Mutational analysis of a minibinder against a bacterial DUF7660 domain-containing protein

The starting design is a helical, 94-residue minibinder that rests helices 1, 3 and 4 and its C-terminal loop against a bacterial DUF7660 domain-containing protein. All structures and binding effects described here are computed, and none is measured.

Target sequence: MNLTEINKIKDKNDFLAFMDWIIKDFQNNRIEWENTDLLNYFEAIQSWIGDMEGFYQNTGQTEPKEVDWRFIATILIAAKFYE

Starting design: SEEKRERRRRVLERIAREIRRYIEKAEEEGSGVSEEALEALKEFLEYVEELLERKEYESDESYKEFVERLKELYLTHFKDDDEFMLMLLQVNRN

The two are predicted to dock like this:
């Protein structure tokens, strides 16, 4: 599964299904991950959140006003490869 | 810097792989991708491969142009496509 599900995440159960997917992706598809140790992953989360306005602007979206399950999933998948 | 150049190379290589996969799926029957969109994907892939071969991503201007062309491809042919949003999610940093 790729990220086709990001925009469909609405509630806790959707988020738990996403977490199952990303856990399996880390286990089975490690070569596609740029950030494979915990420190790098945390730093990637921080960096992407600091830069995130560009993403919403580039995709014609309004930046989220509140933290929700979709936003949490977005930052977790961004941190897979954001440098 | 060397870190920046290497980051850009990895981003371009990932995006080239994603575009290749997308083209393969789009050429299957029932994909729903228009002939025009498929042509745009192929042209964009050639452009990205040329950037990689010639290392033009080392230029800030050329890398910025790449990001703008990816954005235009998204807005023109693949608006709201989650795979293309993933690509745009990767290119926020210069």
């Amino acid at each position: 599964m790729n990220l086709t599900e990001i925009n469909k995440i609405k509630d806790k159960n959707d988020f738990l299904a996403f977490m199952d997917w990303i856990i399996k992706d880390f286990q089975n598809n490690r070569i596609e991950w740029e950030n494979t140790d915990l420190l790098n992953y945390f730093e990637a989360i921080q960096s992407w959140i600091g830069d995130m306005e560009g993403f919403y602007q580039n995709t014609g979206q309004t930046e989220p006003k509140e933290v929700d399950w979709r936003f949490i999933a977005t930052i977790l998948i961004a941190a897979k490869f954001y440098e | 810097s060397e870190e920046k150049r290497e980051r850009r190379r990895r981003v371009l290589e990932r995006i080239a792989r994603e575009i290749r996969r997308y083209i393969e799926k789009a050429e299957e029957e029932g994909s729903g991708v228009s002939e025009e969109a498929l042509e745009a994907l192929k042209e964009f892939l050639e452009y990205v491969e040329e950037l990689l071969e010639r290392k033009e991503y080392e230029s800030d201007e050329s890398y910025k142009e790449f990001v703008e062309r990816l954005k235009e491809l998204y807005l023109t042919h693949f608006k709201d496509d989650d795979e293309f949003m993933l690509m745009l999610l990767q290119v926020n940093r210069n």

Binder helix 1 presents R7, R10, R14, R17 and R21 to the acidic target residues E32, E34 and E83. On helix 3, K71 and Y74 lie against target N58 and T59, respectively. Helix 4 sets L89 among target W48, F55, A78 and F81, while its D82 hydrogen-bonds to target N7. Each variant is made from the baseline, the best design up to that point. Residues belong to the binder unless labelled as the target's.

R10A with L88E registers a predicted loss of affinity. In the baseline, R10 forms salt bridges with target E34 and E83, and L88 lies against target T59. The variant cannot be placed reliably, so its contacts are unknown. Losing the charge pairs and putting a carboxylate at a packing position are both plausible costs.

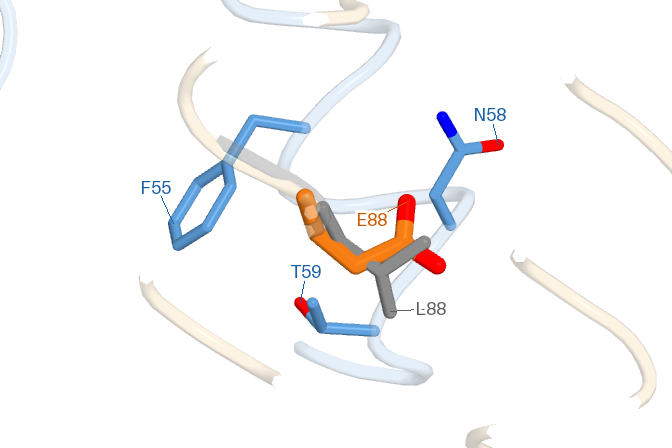
L88E beside target F55, N58 and T59, with the old side chain in gray, the new one in orange and target residues in blue. These views use one predicted model apiece and draw its polar contacts as dashes; a bond that most other predictions lack is treated as absent in the text.

Bearing L70R, D82L and Q90Y, the binder is predicted to bind far less strongly. L70 has no stable target contact beforehand, D82 meets target T4 and N7, and Q90 touches target F81. No dependable binding mode emerges. Leucine cannot reproduce the aspartate's hydrogen bond, and arginine might disturb the binder's own fold, but these effects cannot be separated.

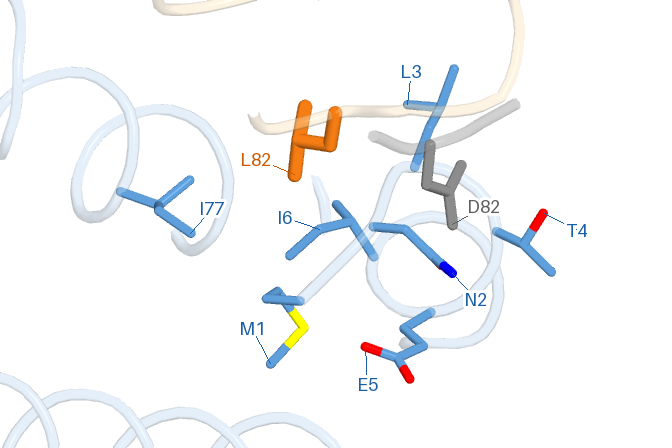
D82L with target residues M1 through I6 and I77.

With R17E and Y74L, modelled binding suffers severely. The pair reverses the charge that faced target E32 and removes an aromatic ring from target T59. Repulsion between glutamates is a reasonable explanation, although the variant's position is too uncertain to show it.

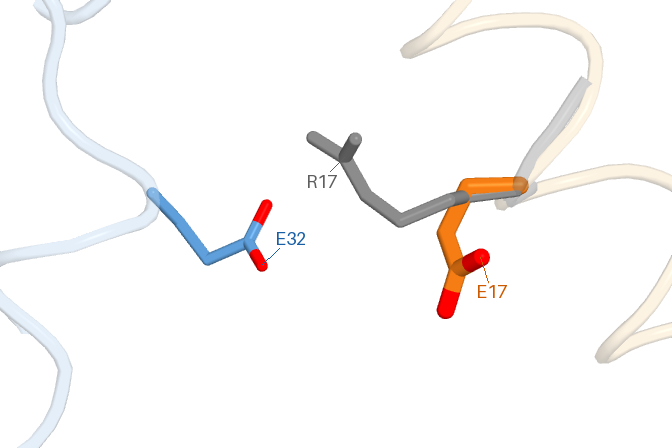
R17E near target E32, with the variant overlaid on the baseline pose.

Predicted binding by the R10E, D80N and D82N variant trails the baseline by a wide margin. R10 had paired with target E34 and E83, D82 had hydrogen-bonded to target N7, and D80 had only grazed that asparagine. The new contacts are unresolved. Charge reversal beside two acids is the most obvious liability, but the amide replacements may contribute.

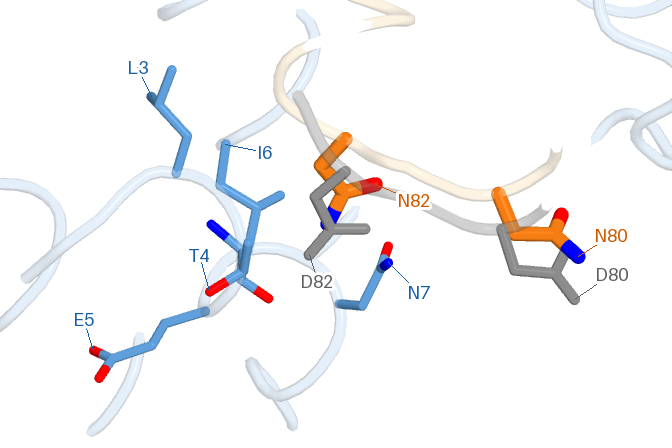
D82N and D80N with target residues L3 through N7.

R93V registers a predicted gain in affinity and is carried forward. The loop arginine had contacted target S47, D51, Y82 and E83. In a shifted pose, valine instead lies against target F55 and N58, with a backbone hydrogen bond to the latter. R7 gains a salt bridge to target E83 and contacts with target E34 and F81. Meanwhile, R10 loses its bridge to target E83, R21 its bridge to target E32, and L88 its packing against target T59. The arginine's polar network appears dispensable, perhaps because a smaller residue lets the binder settle differently.

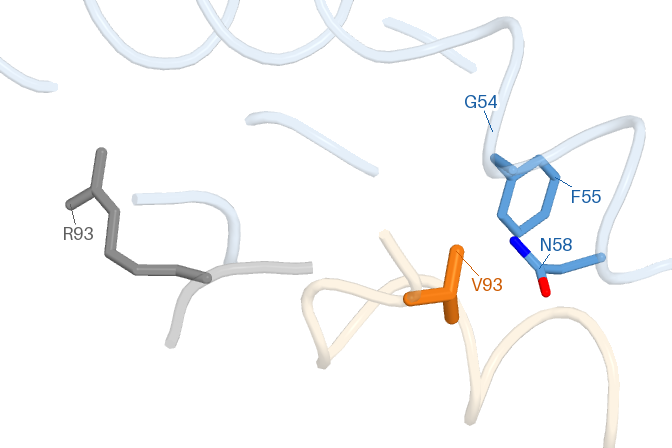
R93V beside target G54, F55 and N58, with the earlier binder overlaid on the variant's pose.

Bearing K71I, the binder is expected to bind about as strongly as before, and the baseline stands. Isoleucine keeps the contact with target N58 but gives up lysine's hydrogen bond, while packing elsewhere is both gained and lost. That bond seems to be minor or readily offset.

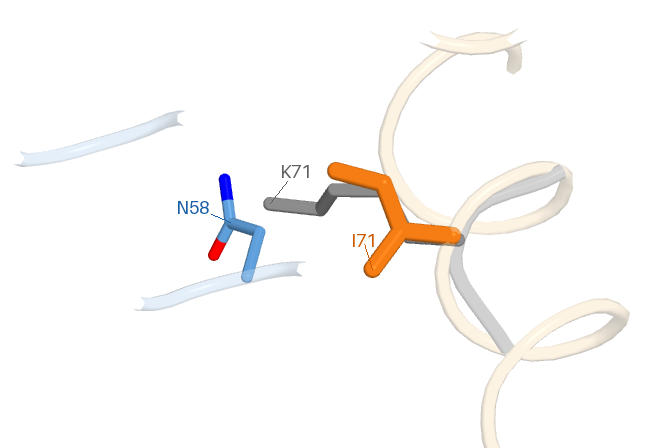
K71I beside target N58.

With L89R, computed binding falls sharply. The baseline leucine nestles against target W48 and F55, whereas the variant has no credible placement. This nonpolar site probably cannot compensate for stripping water from a long, charged side chain.

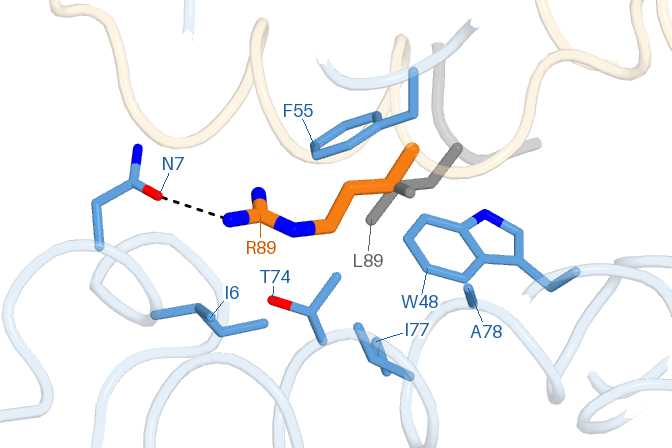
L89R among target W48, F55, T74, I77 and A78.

Predicted binding by the L86A and L88Y variant falls short of the baseline. Alanine still touches target L3. Where L88 only brushed the surface, tyrosine meets target F55, N58 and T59 and hydrogen-bonds to the asparagine. However, N92 loses its packing with target Y82, and V93 loses its contact with target F55 and its bond to target N58. The larger ring may displace the loop, or alanine may fill its own site less well.

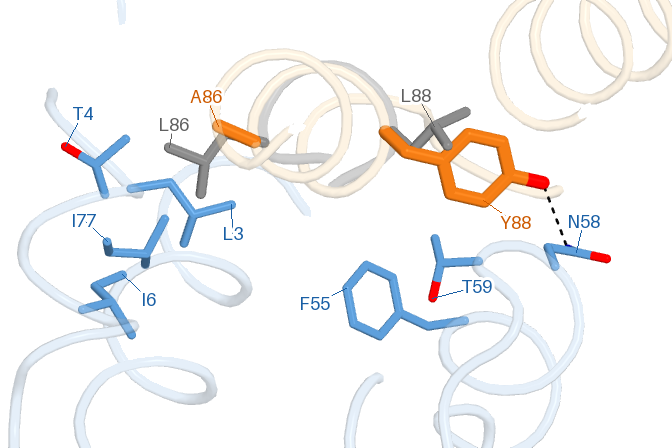
L88Y and L86A with target L3, I6, F55, N58 and T59.

D82S with L86E points to lower predicted affinity. Serine hydrogen-bonds to target T4 instead of target N7, and glutamate gives up the leucine's close contact with target L3. Although Y74 and M85 gain contacts with target T59, both M85 and V93 leave target F55, and R7 loses its bond to target F81. A charge at position 86 may be a poor match for its nonpolar neighbours.

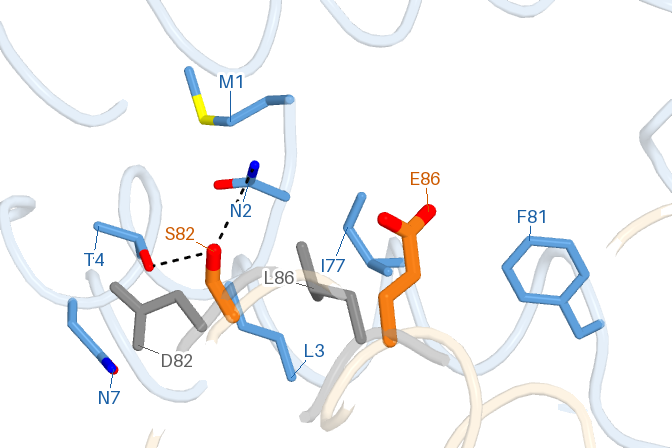
D82S and L86E with target L3, T4, N7 and F81.

Carrying R17Q alone, the binder is predicted to bind much more weakly. Glutamine is polar but neutral, so it cannot keep the salt bridge to target E32, and the complex no longer has a well-defined arrangement. Together with the earlier R17E variant, this suggests that positive charge matters here.

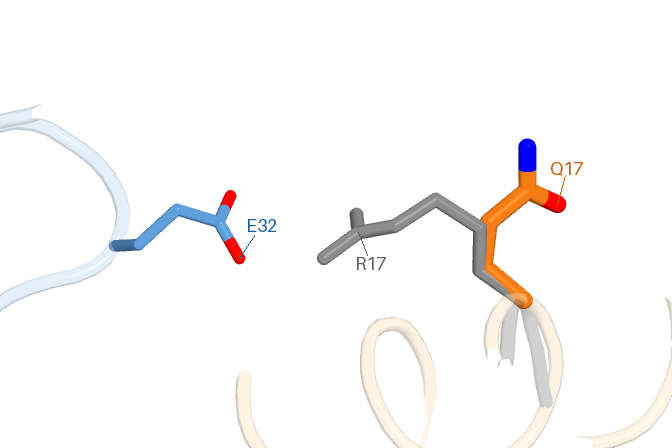
R17Q near target E32, with the variant overlaid on the baseline pose.

For R7K, R14M and Y74M, modelled binding deteriorates greatly. In the baseline, R7 bridges to target E34 and E83, R14 bridges to target E34, and Y74 rests on target T59. The variant's contacts cannot be assigned. Lysine offers fewer hydrogen-bond donors than arginine and methionine has no charge, so a weaker hold on the acidic patch is plausible, with or without a cost from Y74M.

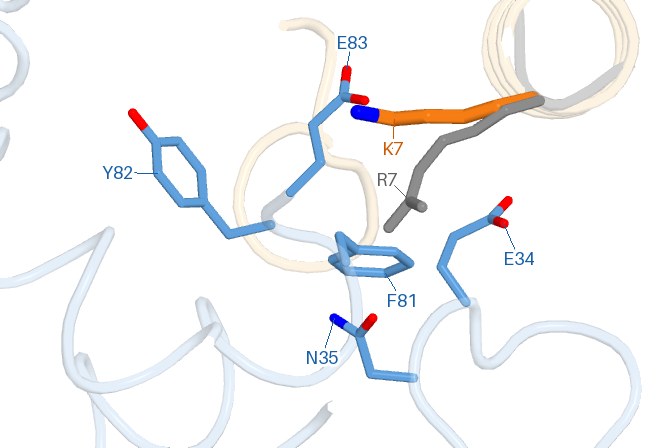
R7K near target E34, F81 and E83, with the variant overlaid on the baseline pose.

Predicted binding by the E18F, K71I and L88M variant far surpasses the baseline, and all three mutations are kept. F18, like the glutamate before it, makes no stable target contact, and I71 stays against target N58. M88 settles onto target F55 and T59, which leucine only skimmed. R10 and R14 take over from R7 in bridging to target E83, and R14 also takes over its hydrogen bond to the target F81 backbone. Flexible methionine may fit better, but its share is not isolated; only K71I has been examined alone, with little effect.

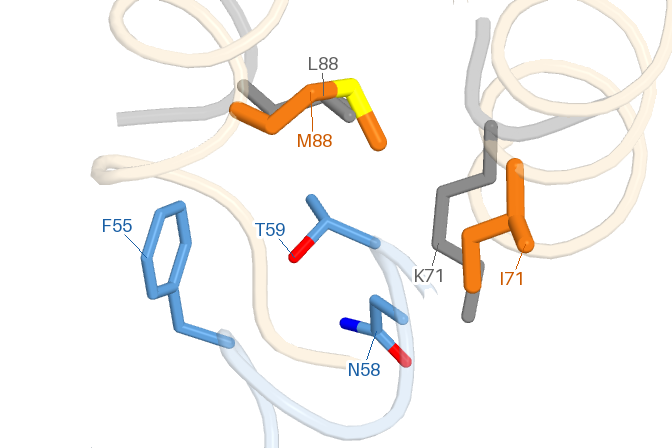
L88M and K71I beside target F55, N58 and T59.

R17L with Y74M registers a large predicted loss of affinity. Methionine preserves the contact with target T59, but leucine leaves target E32 without its salt bridge. R10 and R14 also lose their bridges to target E83, although R7 gains one to target E34. As with R17Q, the missing charge is the likely cause.

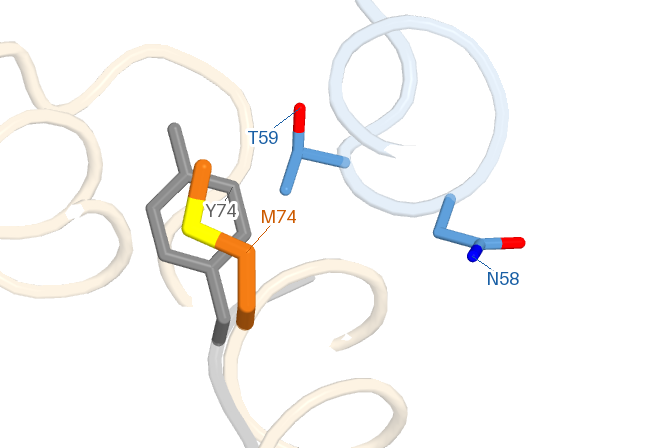
Y74M beside target N58 and T59.

Bearing R8L, S62G and I71K, the binder is expected to bind far less strongly. Positions 8 and 62 have no stable target contact before or after, position 71 still meets target N58, and some packing is even added elsewhere. The contacts do not explain the loss, though glycine may destabilize helix 3.

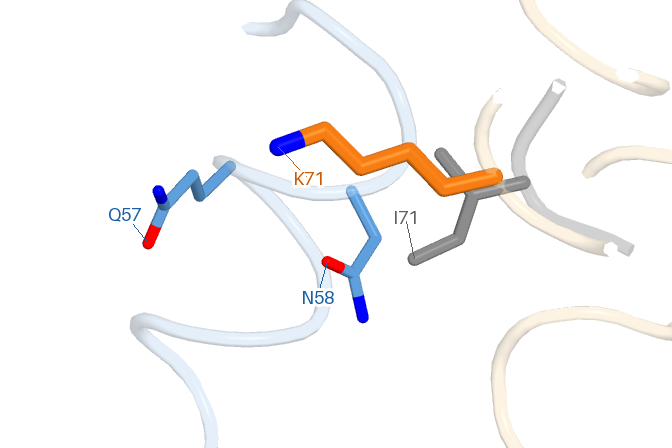
I71K beside target Q57 and N58.

With I71K and M85L, computed binding weakens. Position 71 retains target N58, and position 85 retains target F55 and T59, so the contacts offer no explanation. Branched leucine may fit less well than methionine, or isoleucine at 71 may matter more in this background.

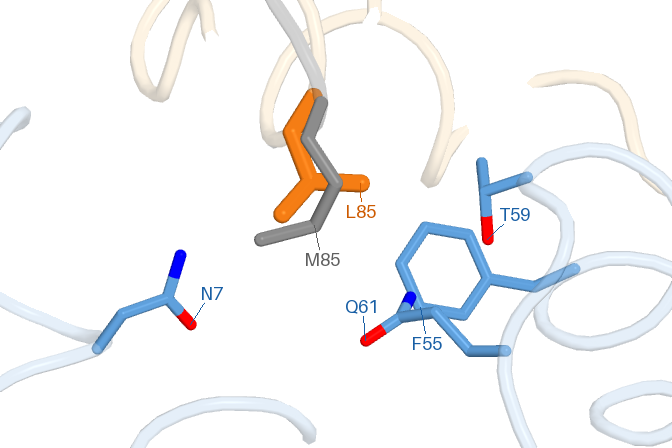
M85L with target N7, F55, T59 and Q61.

Predicted binding by the E83K and V93Y variant exceeds that of the baseline, and both mutations are retained. Binder K83 rests against target T4, which the glutamate hardly reached. V93 has no stable target contact in this baseline, and tyrosine makes none either. The added packing or the altered charge may help, but neither mutation can be credited alone.

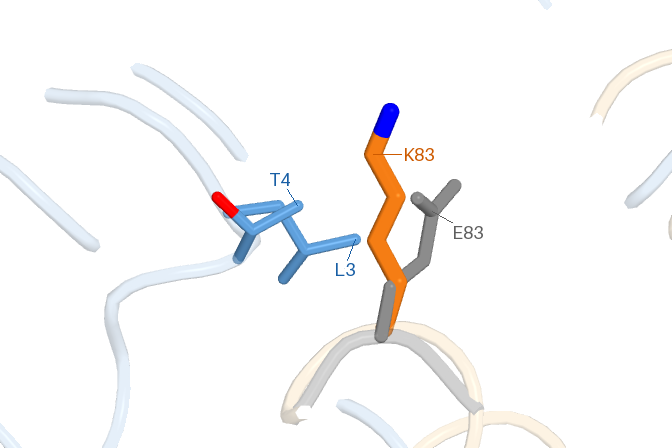
Binder mutation E83K beside target L3 and T4.

The best design overall carries E18F, K71I, E83K, L88M and R93Y relative to the start. It is predicted to bind far better than the starting design, and its interface is modelled with confidence.

Final design: SEEKRERRRRVLERIARFIRRYIEKAEEEGSGVSEEALEALKEFLEYVEELLERKEYESDESYKEFVERLIELYLTHFKDDDKFMLMMLQVNYN

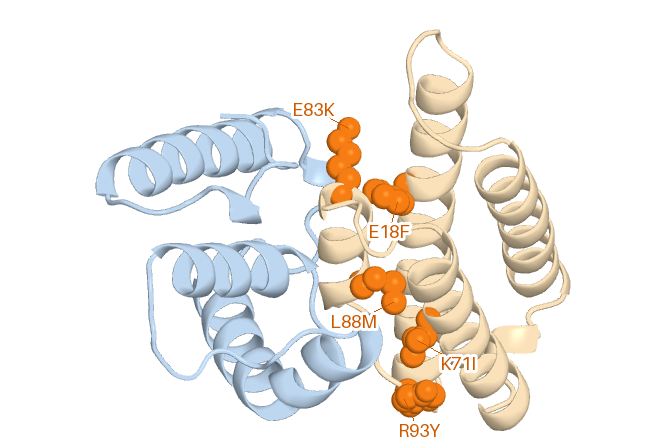
The final complex, with the target in pale blue, the binder in pale orange and side chains that differ from the start as orange spheres.

Against this target, the predictions favor a positively charged helix alongside a nonpolar one. On helix 1, they favor arginine at 17 for target E32, the best-supported charge pair, and arginines at 10 and 14 for target E34 and E83. On helix 4, they favor leucine at 89 in the site formed by target W48, F55, I77, A78 and F81. Evidence from combined mutations also supports leucine at 86 against target L3, I6 and I77, methionines at 85 and 88 against target F55, and aspartate at 82 for target N7. I71, Y74 and K83 complete the interface at target N58, T59 and T4, while position 93 does not need its original arginine. The predictions disfavor neutralizing or reversing the charges at 10, 14 and 17, placing charge at 89 and probably at 86 or 88, and possibly putting a bulky ring at 88 or glycine within helix 3.